Reshaping a minibinder against ribosomal protein eS12

The starting design is a 65-residue minibinder made of two helices joined by a short loop. Its target is the small ribosomal subunit protein eS12 from Plasmodiidae.

Target sequence: MSDVESADNNVVVEEKAVFDNVTAIQKVIKNAHVHDGLKIGIREVIKSIESQEAKVCFLSDVCSEPAYKKLITTLCAEKNIPLFMVQNDSKDLGHWAGLFKLDNEGNARKIIGASSVAVVDFGEDSAEKDFLLSQNQTVTA

Starting design: SMIEREIARLKRILRRLLAELAGIIAEILEVGGGNMSPDLKRRTYDTAGEIEEANHQLDEAHDMQ

A model of the two together, with the target as the first chain:
């Protein structure tokens, strides 16, 4: 299989698809964070959806209350904003968004969790951004 | 213990907030997400934020056990 030209292409595509979902989300969030283009937490995410500033939203499926999921899904659908449900918990999402709380001694303490993150400015272009948006738009674009 | 009482208190708060959010969602579905009044938006944002804070405090309380 690795000797066949189509198999070589398939291996690259398969690795990219499996590896890129979580890694692509992390990269997109990191790039947006560096450019101050994130809205973090359910309150700020909802506001960015309502204002049409959000370009893509991420929601932790593991830690989100069903009411959060219904609210975010409804608003994203009405505003035509892509929504990705991630299987990582809110602490992972918060970590990717750069949320740290320092203790009274100035040390990084515990990563503050965030159940949802929205991108209002992607910052630097990346293959990861293109991959995420094409995967979400494969059906409609 | 005091931690167990704090967890129970936070769970009661969370239940009240989730019931409030369910009512807010019903209002949103009735008027449409593009037709939310400023008051409905404010209540949505505030209730969601309070739920998020309560969940955060529950995580901290469980870590203390």

The binder's first helix lays Leu18, Leu21 and Ile25 along the target's Glu65, Ala67, Tyr68, Lys70 and Leu71, and its loop reaches target Glu50 and Glu78. The second helix crosses the target segment from Gly41 to Lys47 and ends with a salt bridge from binder Asp63 to target Lys110. All structures and binding outcomes here are computational estimates, and none has been measured.

Round 1. Proline in place of Gly33, in the binder's loop, is a predicted gain and is kept. The glycine backbone hydrogen-bonds to target Glu78, whereas proline rests against both Glu78 and Thr74. Its ring offers nonpolar surface and restricts the backbone, either of which may help seat the loop.

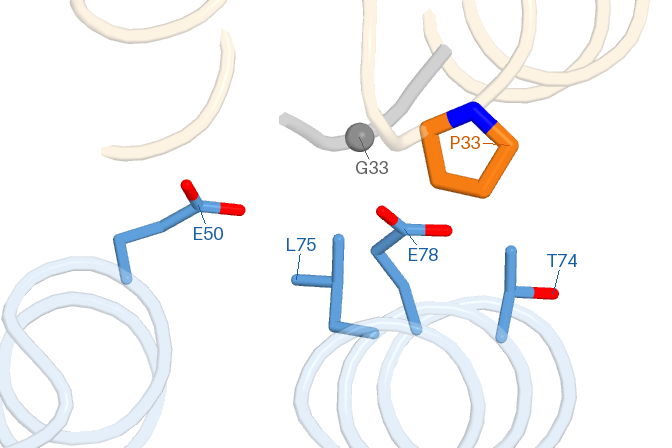
Proline in place of Gly33 near target Thr74 and Glu78, with the old residue in gray, the new one in orange and target residues in blue. Dashes in these pictures mark polar contacts in a single prediction; the discussion ignores those that don't recur across predictions.

Round 2. The second helix takes isoleucine in place of Thr44 and glutamate in place of Asp59. The predicted effect is negative, and both are dropped. Thr44 sits against target Leu71, but isoleucine only grazes Ile46, while Glu59 skims the target loop around Ile112. Binder Asp46 also loses its salt bridge to target Arg43. Either mutation could be responsible.

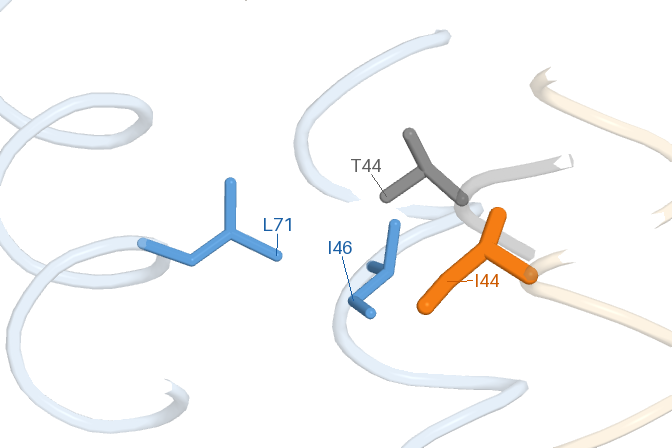
Isoleucine in place of Thr44, with target Ile46 and Leu71.

Round 3. Aspartate in place of Glu52, in the second helix, is predicted to boost binding greatly and is carried forward. Both acids lie against target Gly41 and Ile42 and hydrogen-bond to the Ile42 backbone, but aspartate also engages the backbone of Arg43. A target helix begins here, and the exposed NH groups at a helix's start are natural partners for a carboxylate. The shorter side chain probably meets them better, outweighing the loss of binder Asp46's salt bridge to target Arg43.

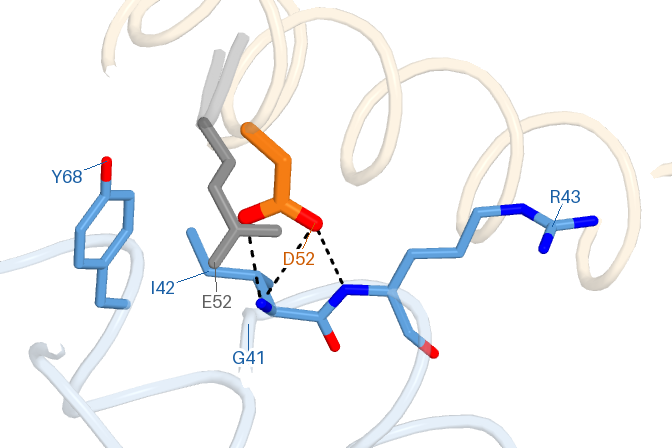
Aspartate in place of Glu52, with target Gly41, Ile42, Arg43 and Tyr68.

Round 4. Valine in place of Ile25, threonine in place of Ala48 and histidine in place of Asp52 are together computed to be highly unfavorable and are discarded. The binder can no longer be placed reliably, so its new contacts are unknown. Removing the carboxylate that holds the target's Ile42 and Arg43 backbone is one plausible cause.

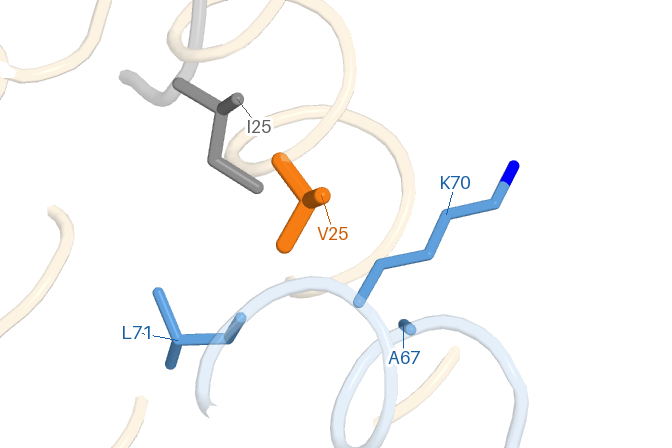
Valine in place of Ile25, with target Ala67, Lys70 and Leu71.

Round 5. Lysine in place of Asp59, late in the second helix, brings a large predicted loss, so aspartate stays. Light contact with target Ile112 and Gly113 gives way to a brush with Arg109. This target loop carries both Arg109 and Lys110, so it may repel another positive charge.

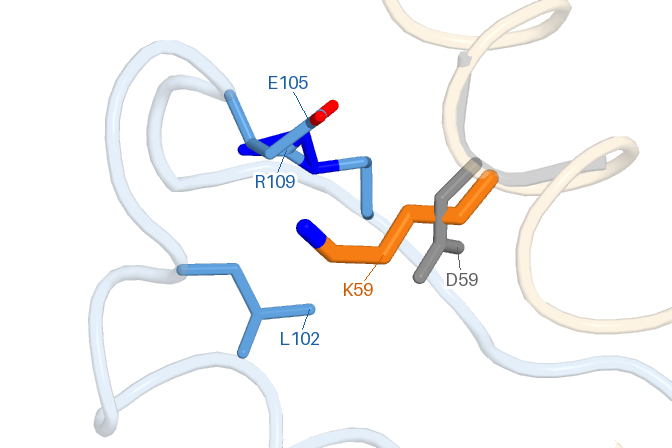
Lysine in place of Asp59, with the old binder laid onto the new pose and target Leu102, Glu105 and Arg109 drawn.

Round 6. Methionine in place of Ile51, midway along the second helix, leaves predicted binding about level and is not adopted. Isoleucine touches target Ile42 and Tyr68, while methionine keeps only Ile42. Either hydrophobic side chain seems adequate here.

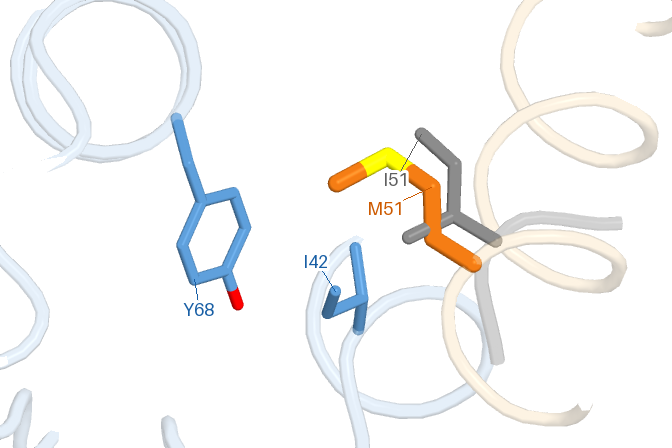
Methionine in place of Ile51, with target Ile42 and Tyr68.

Round 7. With isoleucine in place of Leu29, near the end of the first helix, the predicted effect is neutral, and leucine remains. Glancing contacts with target Lys70 and Thr74 become a firmer one with Lys70 alone, apparently an even trade between side chains of equal size.

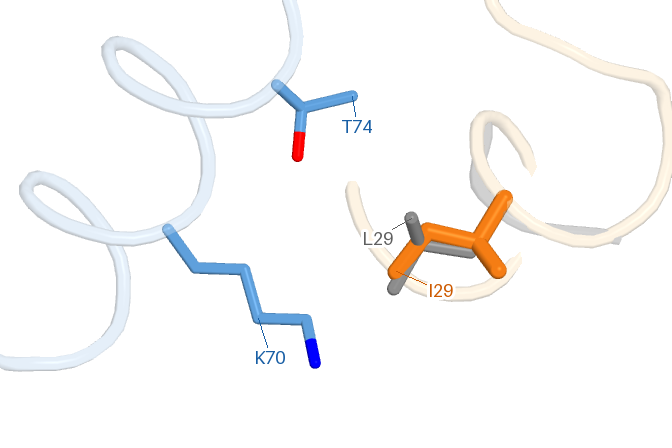
Isoleucine in place of Leu29, with target Lys70 and Thr74.

Round 8. This round puts lysine in place of Ile25, glutamate in place of Leu29 and glutamate in place of Asp63. The set is predicted to diminish binding sharply and is dropped. Lys25 keeps Ile25's contact with target Lys70 but gives up Ala67 and Leu71, and Glu29 finds no lasting partner. Glu63 loses the salt bridge to target Lys110. Charging a hydrophobic face and loosening the helix's far end may both contribute.

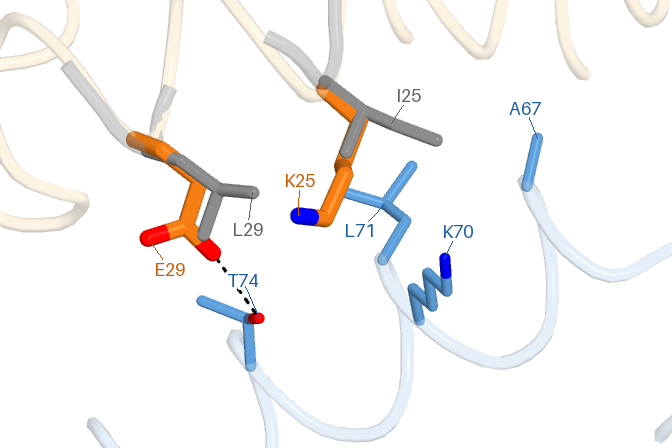
Lysine in place of Ile25 and glutamate in place of Leu29, with target Ala67, Lys70, Leu71 and Thr74.

Round 9. Leucine in place of Ala48, in the second helix, is computed to be unfavorable, so alanine stays. Alanine tucks against target Ile42 and Arg43, and leucine extends that reach to Ile46 and Leu71. However, binder Asp52, one turn away, loses its contact with target Gly41 and its hydrogen bond to Ile42. The added bulk seems to buy hydrophobic contact at the cost of a more valuable polar fit.

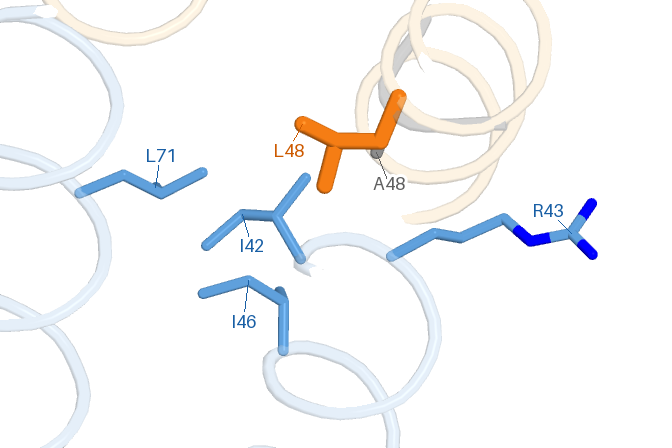
Leucine in place of Ala48, with target Ile42, Arg43, Ile46 and Leu71.

Round 10. Tyrosine in place of Ile28 and tyrosine in place of Asn55, one on each helix, give a large predicted loss and are set aside. Where Ile28 only brushes target Leu71, Tyr28 meets Thr74 and hydrogen-bonds to Glu78, but binder Pro33 loses its own contact with that glutamate. Tyr55 forfeits the asparagine's hydrogen bond to target Tyr68 and gains nothing steady. Either ring may displace more than it adds.

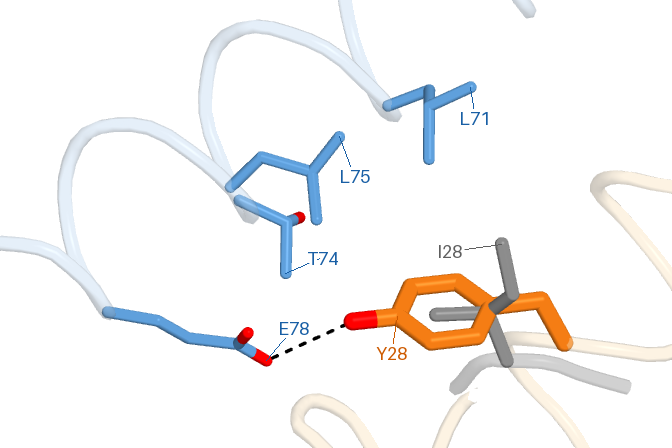
Tyrosine in place of Ile28, with target Leu71, Thr74, Leu75 and Glu78.

Round 11. Next come arginine in place of Leu18, isoleucine in place of Ala48 and tryptophan in place of Glu60. The predicted effect is strongly negative, and none is kept. Arg18 trades leucine's contacts with target Glu65 and Tyr68 for a salt bridge to Glu65, while Trp60 gives up a salt bridge to target Lys101. Ile48 reaches target Tyr68, but binder Asp52 again loses its hydrogen bond to target Ile42. The echo of round 9 suggests crowding, though the other mutations may share the blame.

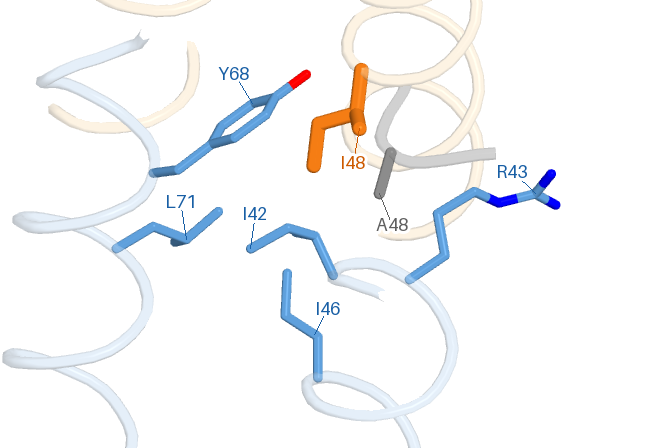
Isoleucine in place of Ala48, with target Ile42, Arg43 and Tyr68.

Round 12. The second helix receives leucine in place of Thr47 and asparagine in place of Asp63. The pair is computed to be favorable and joins the best design so far. Asn63 still lies against target Lys110, exchanging the salt bridge for a hydrogen bond to the Ile111 backbone. Binder position 47 has no lasting target contact before or after, though leucine generally suits a helix better than threonine. The benefit could come from either site.

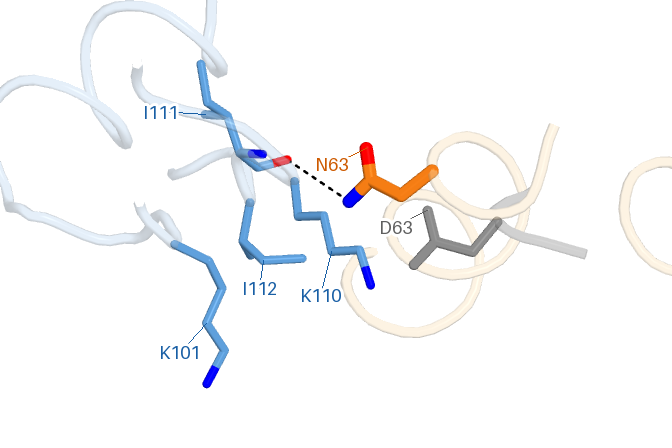
Asparagine in place of Asp63, with target Lys101, Lys110, Ile111 and Ile112.

Round 13. Histidine in place of Leu21, tyrosine in place of Ala48 and valine in place of Ile51 produce a steep predicted loss and are discarded. Beforehand, Leu21 covers target Ala67 and Tyr68, and the other two meet target Ile42. Afterward, the modelled complex is too uncertain to read. A ring where leucine already seems too large is a reasonable suspect, but it is not tested alone.

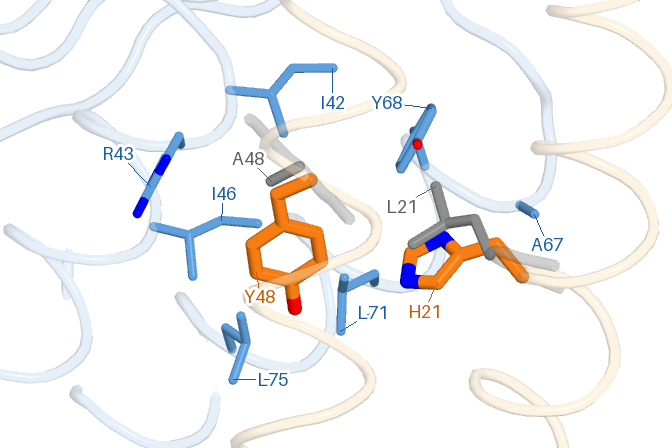
Tyrosine in place of Ala48 and histidine in place of Leu21, with target Ile42, Arg43, Ala67 and Tyr68.

Round 14. Glutamate in place of Tyr45 and lysine in place of Asn63 are predicted to diminish binding greatly, and neither is retained. Tyr45 spreads across target Ile46, Lys47 and Glu50, and Asn63 holds target Lys110 and Ile111. Neither replacement keeps a steady contact. Glutamate lacks the ring's broad surface, and lysine may be repelled by the basic target loop.

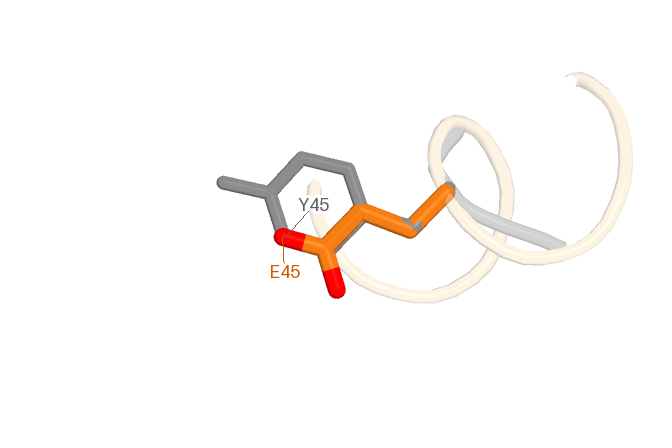
Glutamate in place of Tyr45, with the old binder laid onto the new pose and no target residue close enough to draw.

Round 15. The first helix takes tyrosine in place of Leu18, glutamine in place of Glu20 and valine in place of Ile25. The result is a predicted gain, and all three are carried forward. Tyr18 leans on target Glu65 as leucine does, binder position 20 stays out of the interface, and Val25 keeps target Lys70 and Leu71 while releasing Ala67. These contacts do not explain the improvement. The result does suggest that valine is not the main problem in round 4.

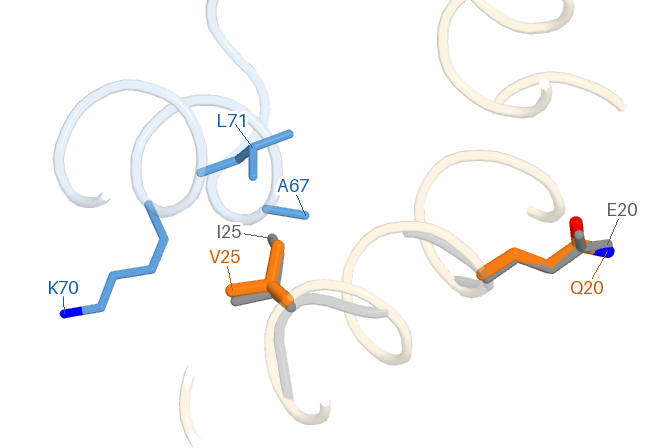
Valine in place of Ile25 and glutamine in place of Glu20, with target Ala67, Lys70 and Leu71.

Round 16. Methionine in place of Tyr18, tryptophan in place of Ala48 and tryptophan in place of Asn63 are computed to be very unfavorable and are dropped. The outgoing residues touch target Glu65, Ile42, Arg43, Lys110 and Ile111, but no dependable arrangement emerges for their replacements. Tryptophan may overfill the alanine's space, and it is unlikely to reproduce the asparagine's hydrogen bond.

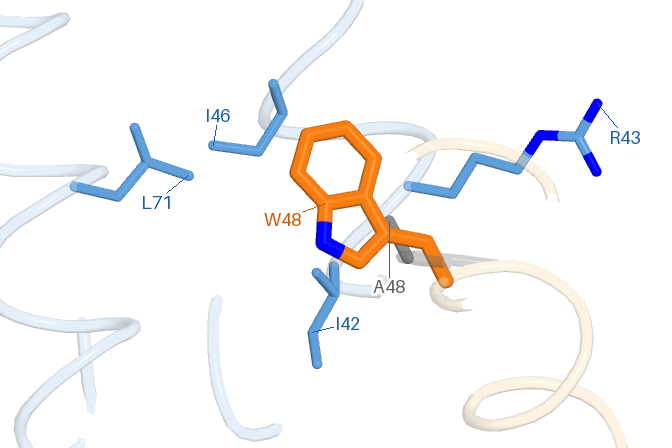
Tryptophan in place of Ala48, with target Ile42, Arg43, Ile46 and Leu71.

Round 17. Aspartate in place of Glu4, early in the first helix, makes essentially no predicted difference and is not kept. Neither residue steadily touches the target, and the charge is preserved, which probably accounts for the flat result.

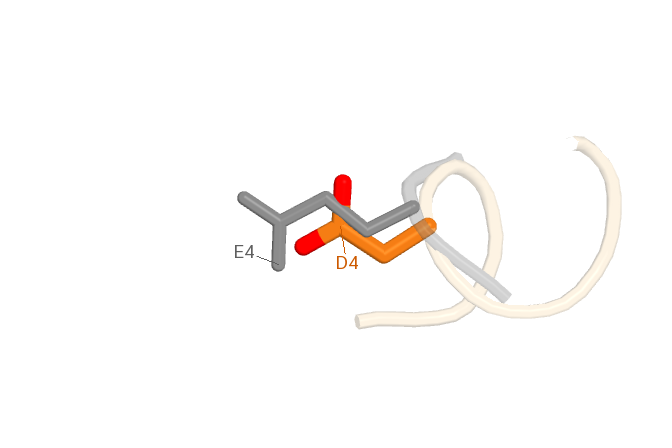
Aspartate in place of Glu4, with no target residue close enough to draw.

Round 18. With glutamine in place of Val31 and glutamate in place of Gln57, predicted binding holds about steady, and the best design so far stands. Neither helical position engages the target before or after, so both appear tolerant of these polar mutations.

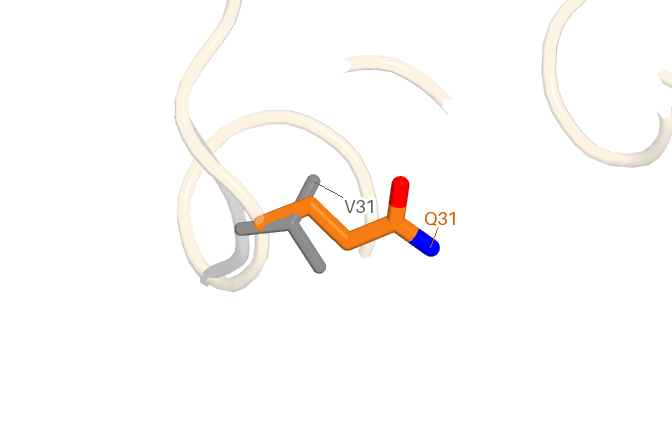
Glutamine in place of Val31, with no target residue near enough to show.

The best design overall is the one from round 15, a large predicted gain over the start with a confidently modelled interface. It carries Tyr18, Gln20, Val25, Pro33, Leu47, Asp52 and Asn63.

Final design: SMIEREIARLKRILRRLYAQLAGIVAEILEVGPGNMSPDLKRRTYDLAGEIDEANHQLDEAHNMQ

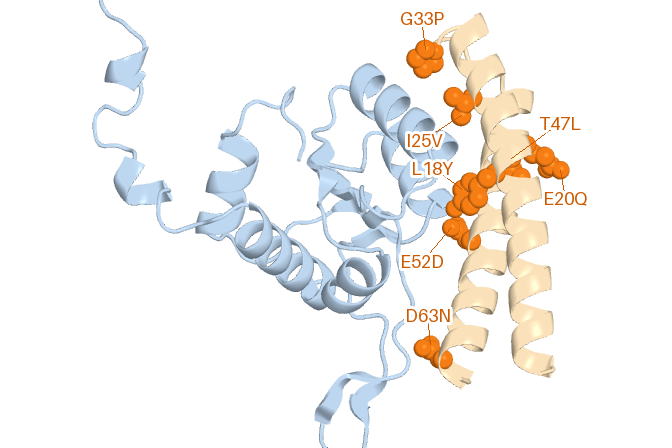
The whole final complex, with the target in pale blue, the binder in pale orange and side chains that differ from the start as orange spheres.

What does this target want from a binder? The predictions most clearly favor aspartate at binder position 52, where its short acidic side chain meets the backbone of target Ile42 and Arg43. Beside it, they favor a small alanine at 48 and accept isoleucine or methionine at 51. Every variant with a larger residue at 48 fares worse, although only leucine is tested alone.

Around that center, the predictions favor proline at binder position 33 against target Thr74 and Glu78. With less certainty, since the evidence comes mostly from combined mutations, they favor an aromatic ring at 45 and an uncharged, largely hydrophobic stripe at 18, 21, 25 and 29, facing the target from Glu65 to Leu71. At the far end, binder His56, Asp59 and Asn63 hold the target loop from Lys110 to Gly113, the latter two as short polar residues bonding to its backbone.

The predictions argue against bulk at 48, charges along the hydrophobic stripe, lysine facing the basic target loop, and added contacts that cost Asp52 its hold on the target backbone.